Designing a minibinder against a Bradyrhizobium TetR-family regulator

A helical arginine stands out at this site on a TetR-family transcriptional regulator from Bradyrhizobium, its positive charge set beside a stretch of hydrophobic side chains. The binder was a 64-residue helical miniprotein. All structures and changes in binding here came from computation, not experiment.

Target: MREAARRAAVSPGAPFRHFPNRDALMAAVAEEAQRRFRAEIEVVLGQIPATDPLARFRAFGLAYLRWAMRNPAHFEIISTGRYFVHGSSAELTRDNAELVALTERMLADAAAQGLLRSTDLKRIQIAGRALVYGFARMNLDGHFPRWGVDEDEVERMAEEVIDLFIAGIAKPAP

Starting binder: MTKYEKQAKKLEKMVEKKFKSIPKDDYESKIKLIEALADLYDELKNDLLKQTVDKLIKRITKKL

Predicted complex (target, then binder):
Amino acid sequence: MREAARRAAVSPGAPFRHFPNRDALMAAVAEEAQRRFRAEIEVVLGQIPATDPLARFRAFGLAYLRWAMRNPAHFEIISTGRYFVHGSSAELTRDNAELVALTERMLADAAAQGLLRSTDLKRIQIAGRALVYGFARMNLDGHFPRWGVDEDEVERMAEEVIDLFIAGIAKPAP
Amino acid sequence: MTKYEKQAKKLEKMVEKKFKSIPKDDYESKIKLIEALADLYDELKNDLLKQTVDKLIKRITKKL
């Protein structure tokens, strides 16, 4: 009797936001990791005016790297696809599409302002993605010490590598 | 307190102790704990215990 009444008092929305199985729970874990990543990106980009799209693009890449280095478990969960069924979450699909569109907008705006050496925006996008994912993965896998980059140098190296990439795609200042 | 409420509190205590025992930089063990909790969810039949596991997964995910 009293147990039934207590159970009846629990929120009726979903069954306590119960997930039907392991796979749905792991998708929800990935959703939380993605929300935290998205929130970090929004904070960083909120500090840079929309009229400076190349600076925003640089800031996005650096925020990605810093977030991945500071949140290795979250990064591992959202980046590998080993922990949840791909395509099982409408939220993850929407968030991923929005992040892609955001960076595409930044590059398109930078091109429209004449800031880029090349207007091959797809190649720039893929190169940037390969750079930040690869750097974060190499750090997580422990490669940098054997390549002569100590743990306390990694964040500085990340910034230098991002700046090298930006310098390579940007027109020189007049 | 019902027997399931006691079991739920015991589960919470045990999982929090296990999570705290994992070294800060051992992200793989933290993920394995979450996976074990997700597997346990599928095995449980009692709704309160299922709710408890769901809440623990959410709490741990925020602390990763």
């Amino acid at each position: 009797m009293r147990e039934a009444a207590r159970r009846a008092a629990v929120s009726p929305g979903a069954p306590f936001r119960h997930f039907p199985n392991r796979d749905a729970l792991m998708a929800a874990v990935a959703e939380e990791a993605q929300r935290r990543f998205r929130a970090e990106i929004e904070v960083v980009l909120g500090q840079i005016p929309a009229t400076d799209p190349l600076a925003r693009f640089r800031a996005f890449g650096l925020a990605y790297l810093r977030w991945a280095m500071r949140n290795p478990a979250h990064f591992e969960i959202i980046s590998t696809g080993r922990y949840f069924v791909h395509g099982s979450s409408a939220e993850l699909t929407r968030d991923n599409a929005e992040l892609v569109a955001l960076t595409e907008r930044m590059l398109a705006d930078a091109a429209a302002q004449g800031l880029l050496r090349s207007t091959d925006l797809k190649r720039i996008q893929i190169a940037g993605r390969a750079l930040v994912y690869g750097f974060a993965r190499m750090n997580l896998d422990g490669h940098f010490p054997r390549w002569g980059v100590d743990e306390d140098e990694v964040e500085r190296m990340a910034e230098e590598v991002i700046d090298l990439f930006i310098a390579g795609i940007a027109k020189p200042a007049p | 307190m019902t027997k399931y409420e006691k079991q739920a509190k015991k589960l919470e205590k045990m999982v929090e102790k296990k999570f705290k025992s994992i070294p800060k930089d051992d992200y793989e063990s933290k993920i394995k704990l979450i996976e074990a909790l997700a597997d346990l969810y599928d095995e449980l039949k009692n709704d309160l215990l299922k709710q408890t596991v769901d809440k623990l997964i959410k709490r741990i995910t925020k602390k990763l």

That arginine, target R22, formed salt bridges with E35 and D39 on the binder's second helix. The binder's third helix ran from target F16 and F19 toward E32 and R36. Each design was compared with the template, meaning the best design up to that point.

1. L64->F was predicted to bind worse. The binder's last residue lay against target A73 and H74, as either leucine or phenylalanine. The pose shifted, bringing binder K45 and L49 against target A9 and A8. A rigid ring may have suited this spot poorly, though its contacts did not show why.

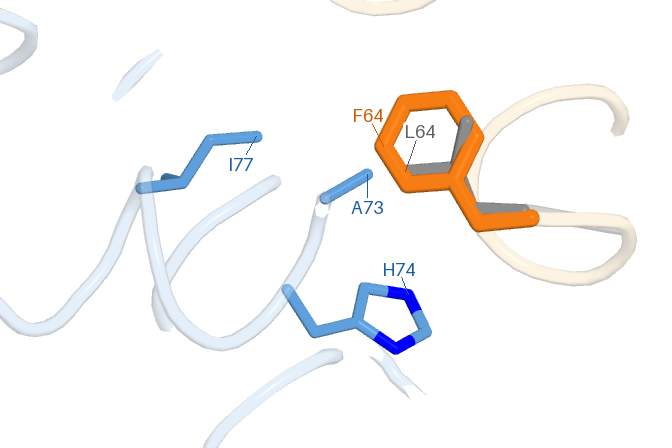
L64->F near target A73, H74 and I77, with the old side chain gray, the new one orange and target residues blue. Each close-up shows one of several predicted models, with close polar atoms joined by dashes; a bond that most other predictions lack is treated as absent in the text.

2. T2->I left predicted binding about the same. Neither side chain had a steady target contact in this loop at the binder's start. Although the pose moved, the template kept threonine.

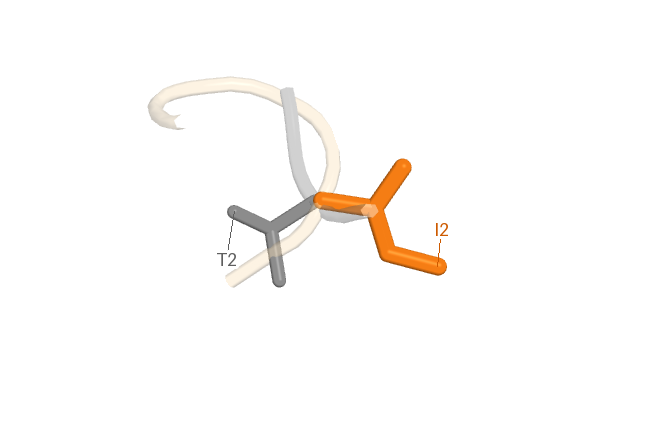
T2->I, with no target residue near enough to draw.

3. With I34->W, the binder was predicted to bind far worse. The isoleucine, on the second helix, had rested against target M26 and V29, and the variant could not be placed reliably. Tryptophan was probably too bulky for the space between the helices.

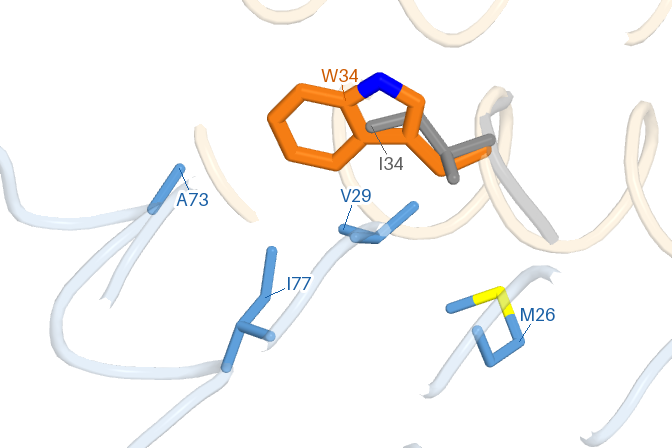
I34->W laid onto the earlier pose, near target M26, V29, A73 and I77.

4. L64->M was predicted to bind better and became the template. Methionine kept the contacts with target A73 and H74, while a shift in pose brought binder L11 and V15 to target M1, and binder L40 to target A5. Its flexible, unbranched chain may have settled more easily than leucine or phenylalanine, but the local contacts did not distinguish them.

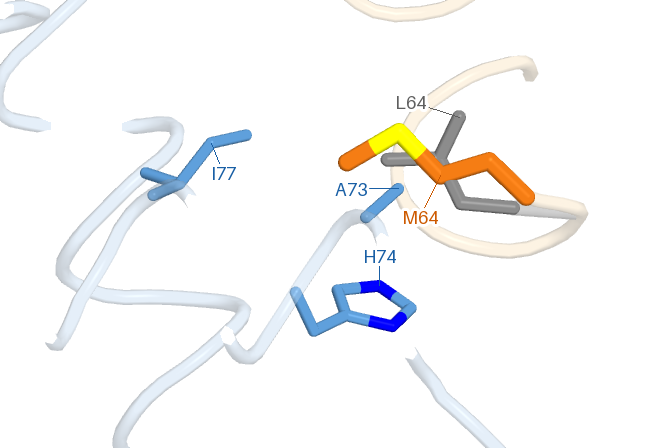
L64->M near target A73, H74 and I77.

5. K58->F gave a design predicted to bind better, and it was carried forward. The lysine, on the third helix, had no steady contact, whereas the ring reached target R17, F19, L25, A28, V29 and E32, a partly hydrophobic surface. The pose also shifted: binder D54 gained a salt bridge with target R17, and contacts with target M1 and between binder I34 and target V29 disappeared. The gain therefore need not have come from the ring's own contacts.

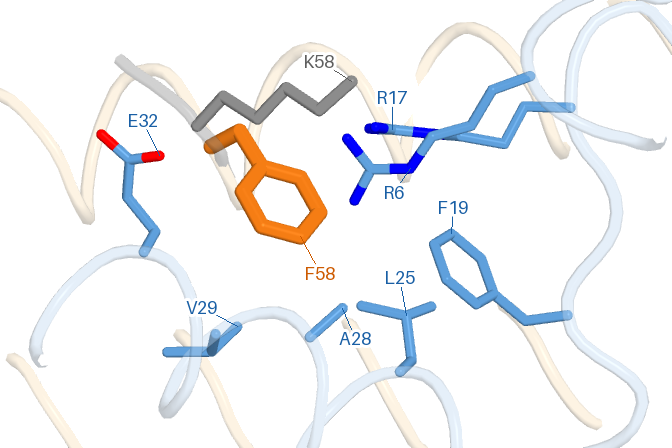
K58->F among target R17, F19, L25, A28, V29 and E32.

6. The A38->G design was predicted to bind far worse. Alanine, on the second helix, had sat against target M26, while glycine only grazed target R22. The salt bridge from binder D54 to target R17 also vanished. Removing the methyl group probably left a gap and may have loosened the helix.

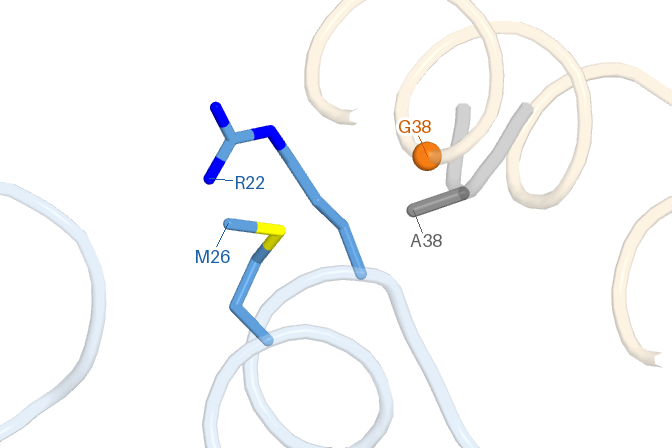
A38->G beside target R22 and M26.

7. A38->V was predicted to bind worse. Valine touched target R22 and L25 as well as M26, but binder E35 lost target M26, and binder D42 no longer nestled against target N21 and R22. The branched side chain seemed to gain its contacts at its neighbours' expense, suggesting a space sized for alanine.

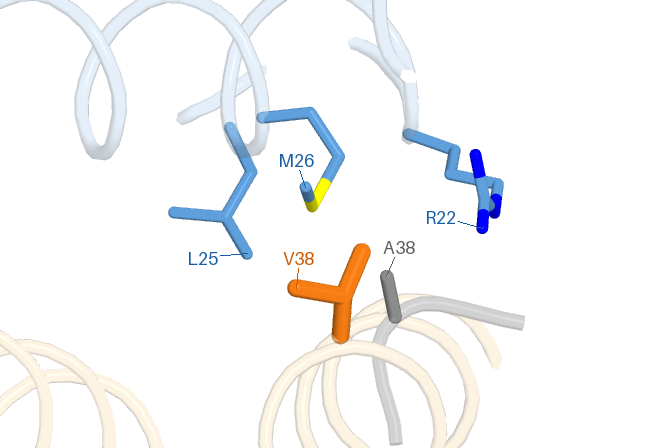
A38->V beside target R22, L25 and M26.

8. Together, Y27->T, E35->K and D39->E were predicted to bind far worse. No dependable pose emerged. In the template, binder Y27 had covered target P72, A73, E76 and L140, and both acids had paired with target R22. This design shrank an aromatic side chain, reversed one charge and lengthened the other acid, so it could not assign the blame to any one edit.

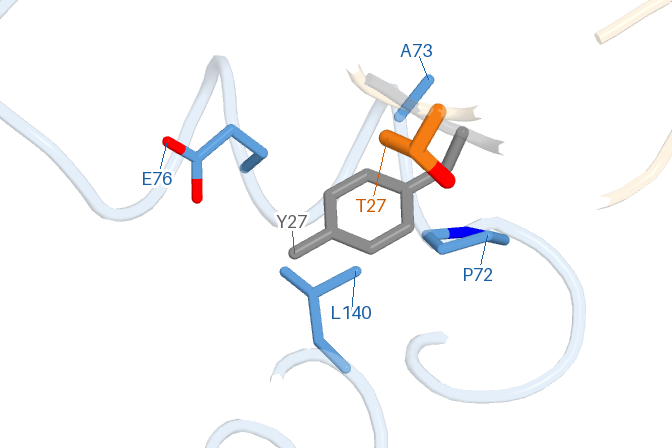
Y27->T near target P72, A73, E76 and L140.

9. E35->K alone was predicted to bind far worse. The pose shifted, and lysine kept only the contact with target Y83, losing target M26 and the salt bridge to R22. Placing a positive charge by that arginine was the likely problem. This edit could have accounted for design 8, leaving the effects of the other two unknown.

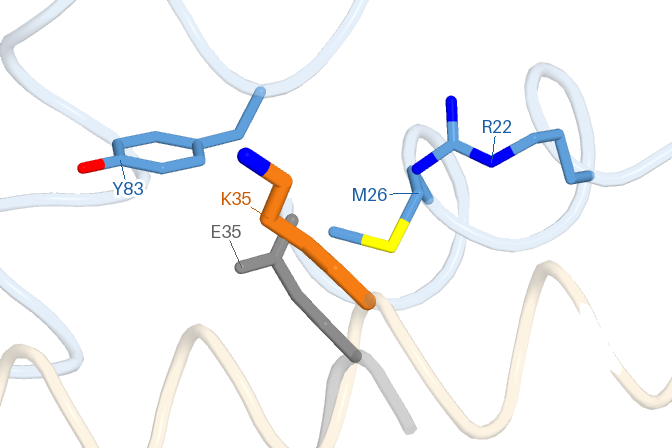
E35->K near target R22, M26 and Y83.

10. A design combining A38->Q, Y41->H and Q51->R was predicted to bind far worse. Its position on the target was uncertain. Previously, binder A38 had touched target M26, and binder Q51 had touched target F16. Binder Y41 had lain against target F19 and L25, hydrogen bonding to the F19 backbone. Crowding by glutamine would fit the valine result, but none of these edits was tested alone.

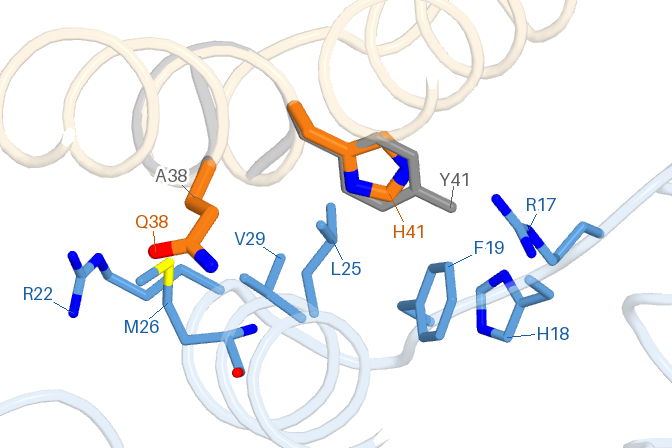
A38->Q and Y41->H laid onto the earlier pose, near target F19, R22, L25 and M26.

11. E28->L was predicted to bind better, making it the new template. The glutamate, early in the second helix, had no steady partner, while leucine leaned against target E76. It plausibly covered that side chain's carbon stem while removing a negative charge from the vicinity of another.

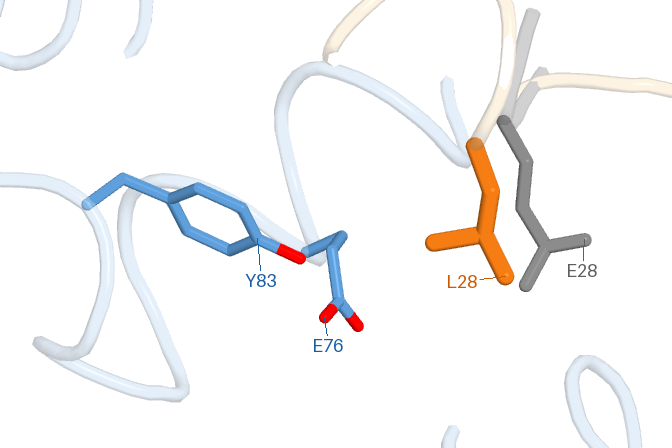
E28->L near target E76 and Y83.

12. E5->Y made no clear difference to predicted binding and was not kept. Neither residue held a steady target contact from the first helix, so the ring apparently had little to work with.

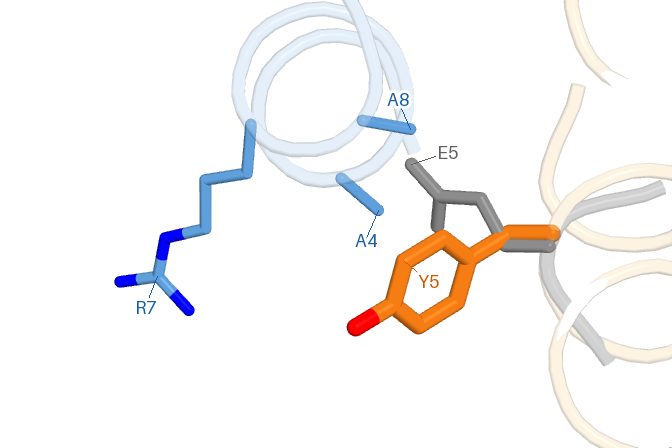
E5->Y with target A4, R7 and A8.

13. Q51->E, D54->E and K62->D, all on the third helix, were together predicted to bind better, and the template took all three. Position 51 stayed against target F16. The longer E54 touched target F16, R17 and F19, trading the R17 salt bridge for a hydrogen bond to that residue's backbone. Binder K62 had only brushed target E32 and R36, whereas D62 formed a salt bridge with R36. Acids plausibly suited this arginine-flanked stretch, though no single edit could take the credit.

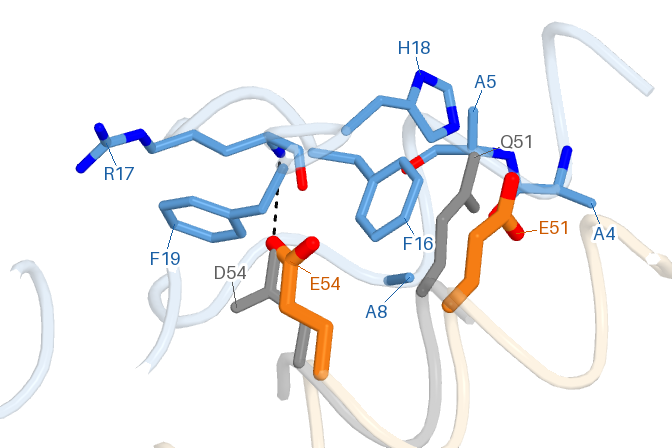
D54->E and Q51->E near target F16, R17, H18 and F19.

14. F58->I was predicted to bind about as well, and the template kept phenylalanine. The ring had touched target F19, A28 and V29, while isoleucine made no steady contact. Elsewhere, binder I34 regained target V29, binder Y41 reached target N21, and binder E54 moved its hydrogen bond from the backbone of target R17 to that of F19. These adjustments may have compensated, or replacing lysine may have mattered more than adding a ring.

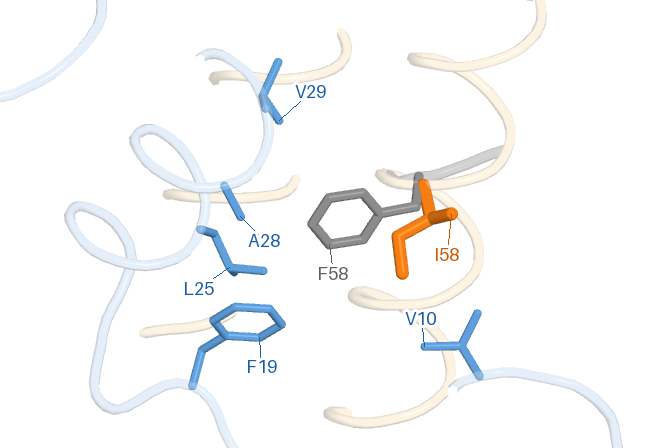
F58->I near target F19, L25, A28 and V29.

15. Combining L28->N, F58->I and M64->L gave a design predicted to bind far worse. Asparagine only skimmed target E76 and Y83, isoleucine again lacked a steady partner, and leucine stayed against target A73 and H74. Binder D62 also came near the like-charged target E32. Since F58->I alone had changed little, suspicion fell on the other two edits or on the combination.

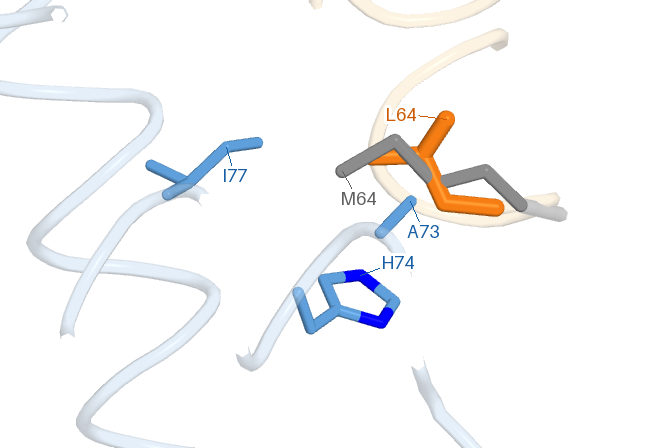
M64->L near target A73, H74 and I77.

16. I34->G was predicted to bind worse. Isoleucine's contact with target M26 dwindled to almost nothing, although binder I57 and T61 gained target V29, and binder M64 gained target I77. Glycine probably left a hollow and weakened the helix. Taken with the tryptophan result, this suggested a need for a medium-sized hydrophobic residue.

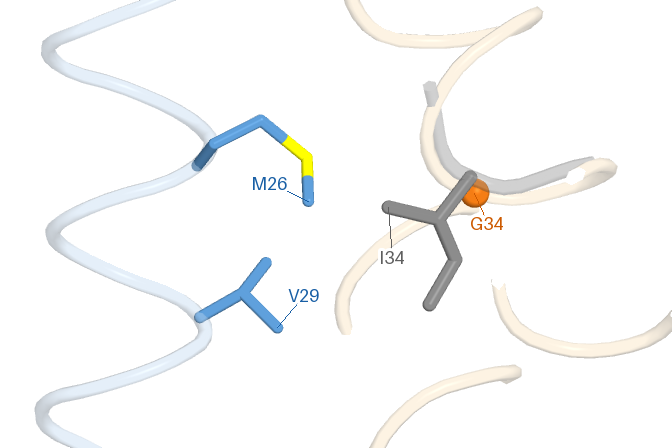
I34->G near target M26 and V29.

The best overall was design 13, carrying E28->L, Q51->E, D54->E, K58->F, K62->D and L64->M. It had a confidently modelled interface and was predicted to bind far better than the starting binder.

Final binder: MTKYEKQAKKLEKMVEKKFKSIPKDDYLSKIKLIEALADLYDELKNDLLKETVEKLIFRITDKM

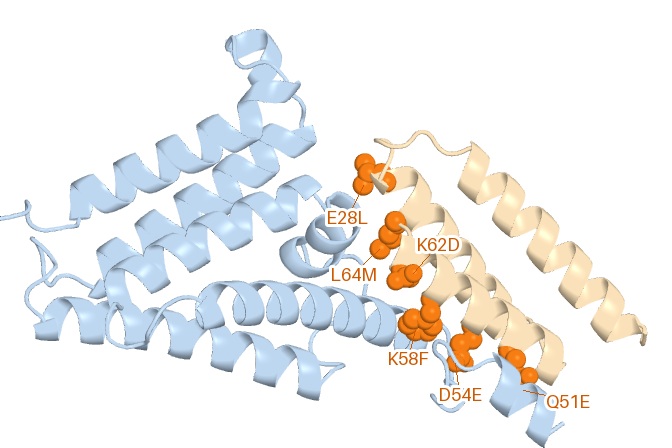
The final complex, with the target pale blue, the binder pale orange and the changed side chains as orange spheres.

For this target, the predictions favored a closely fitted second helix: an acid at binder position 35 facing target R22, with a medium hydrophobe at 34 and alanine at 38 against target M26. Binder Y27, I31, D39, Y41 and D42 also carried the interface, but were never edited individually.

Around that core, the predictions favored leucine at binder position 28, methionine at 64 and a hydrophobe at 58, where phenylalanine and isoleucine performed similarly. Acids at 51, 54 and 62 were favored as a group, along the surface from target F16 to R36. The edits to avoid were a positive charge at 35, glycine or extra bulk at 34 and 38, and phenylalanine at 64.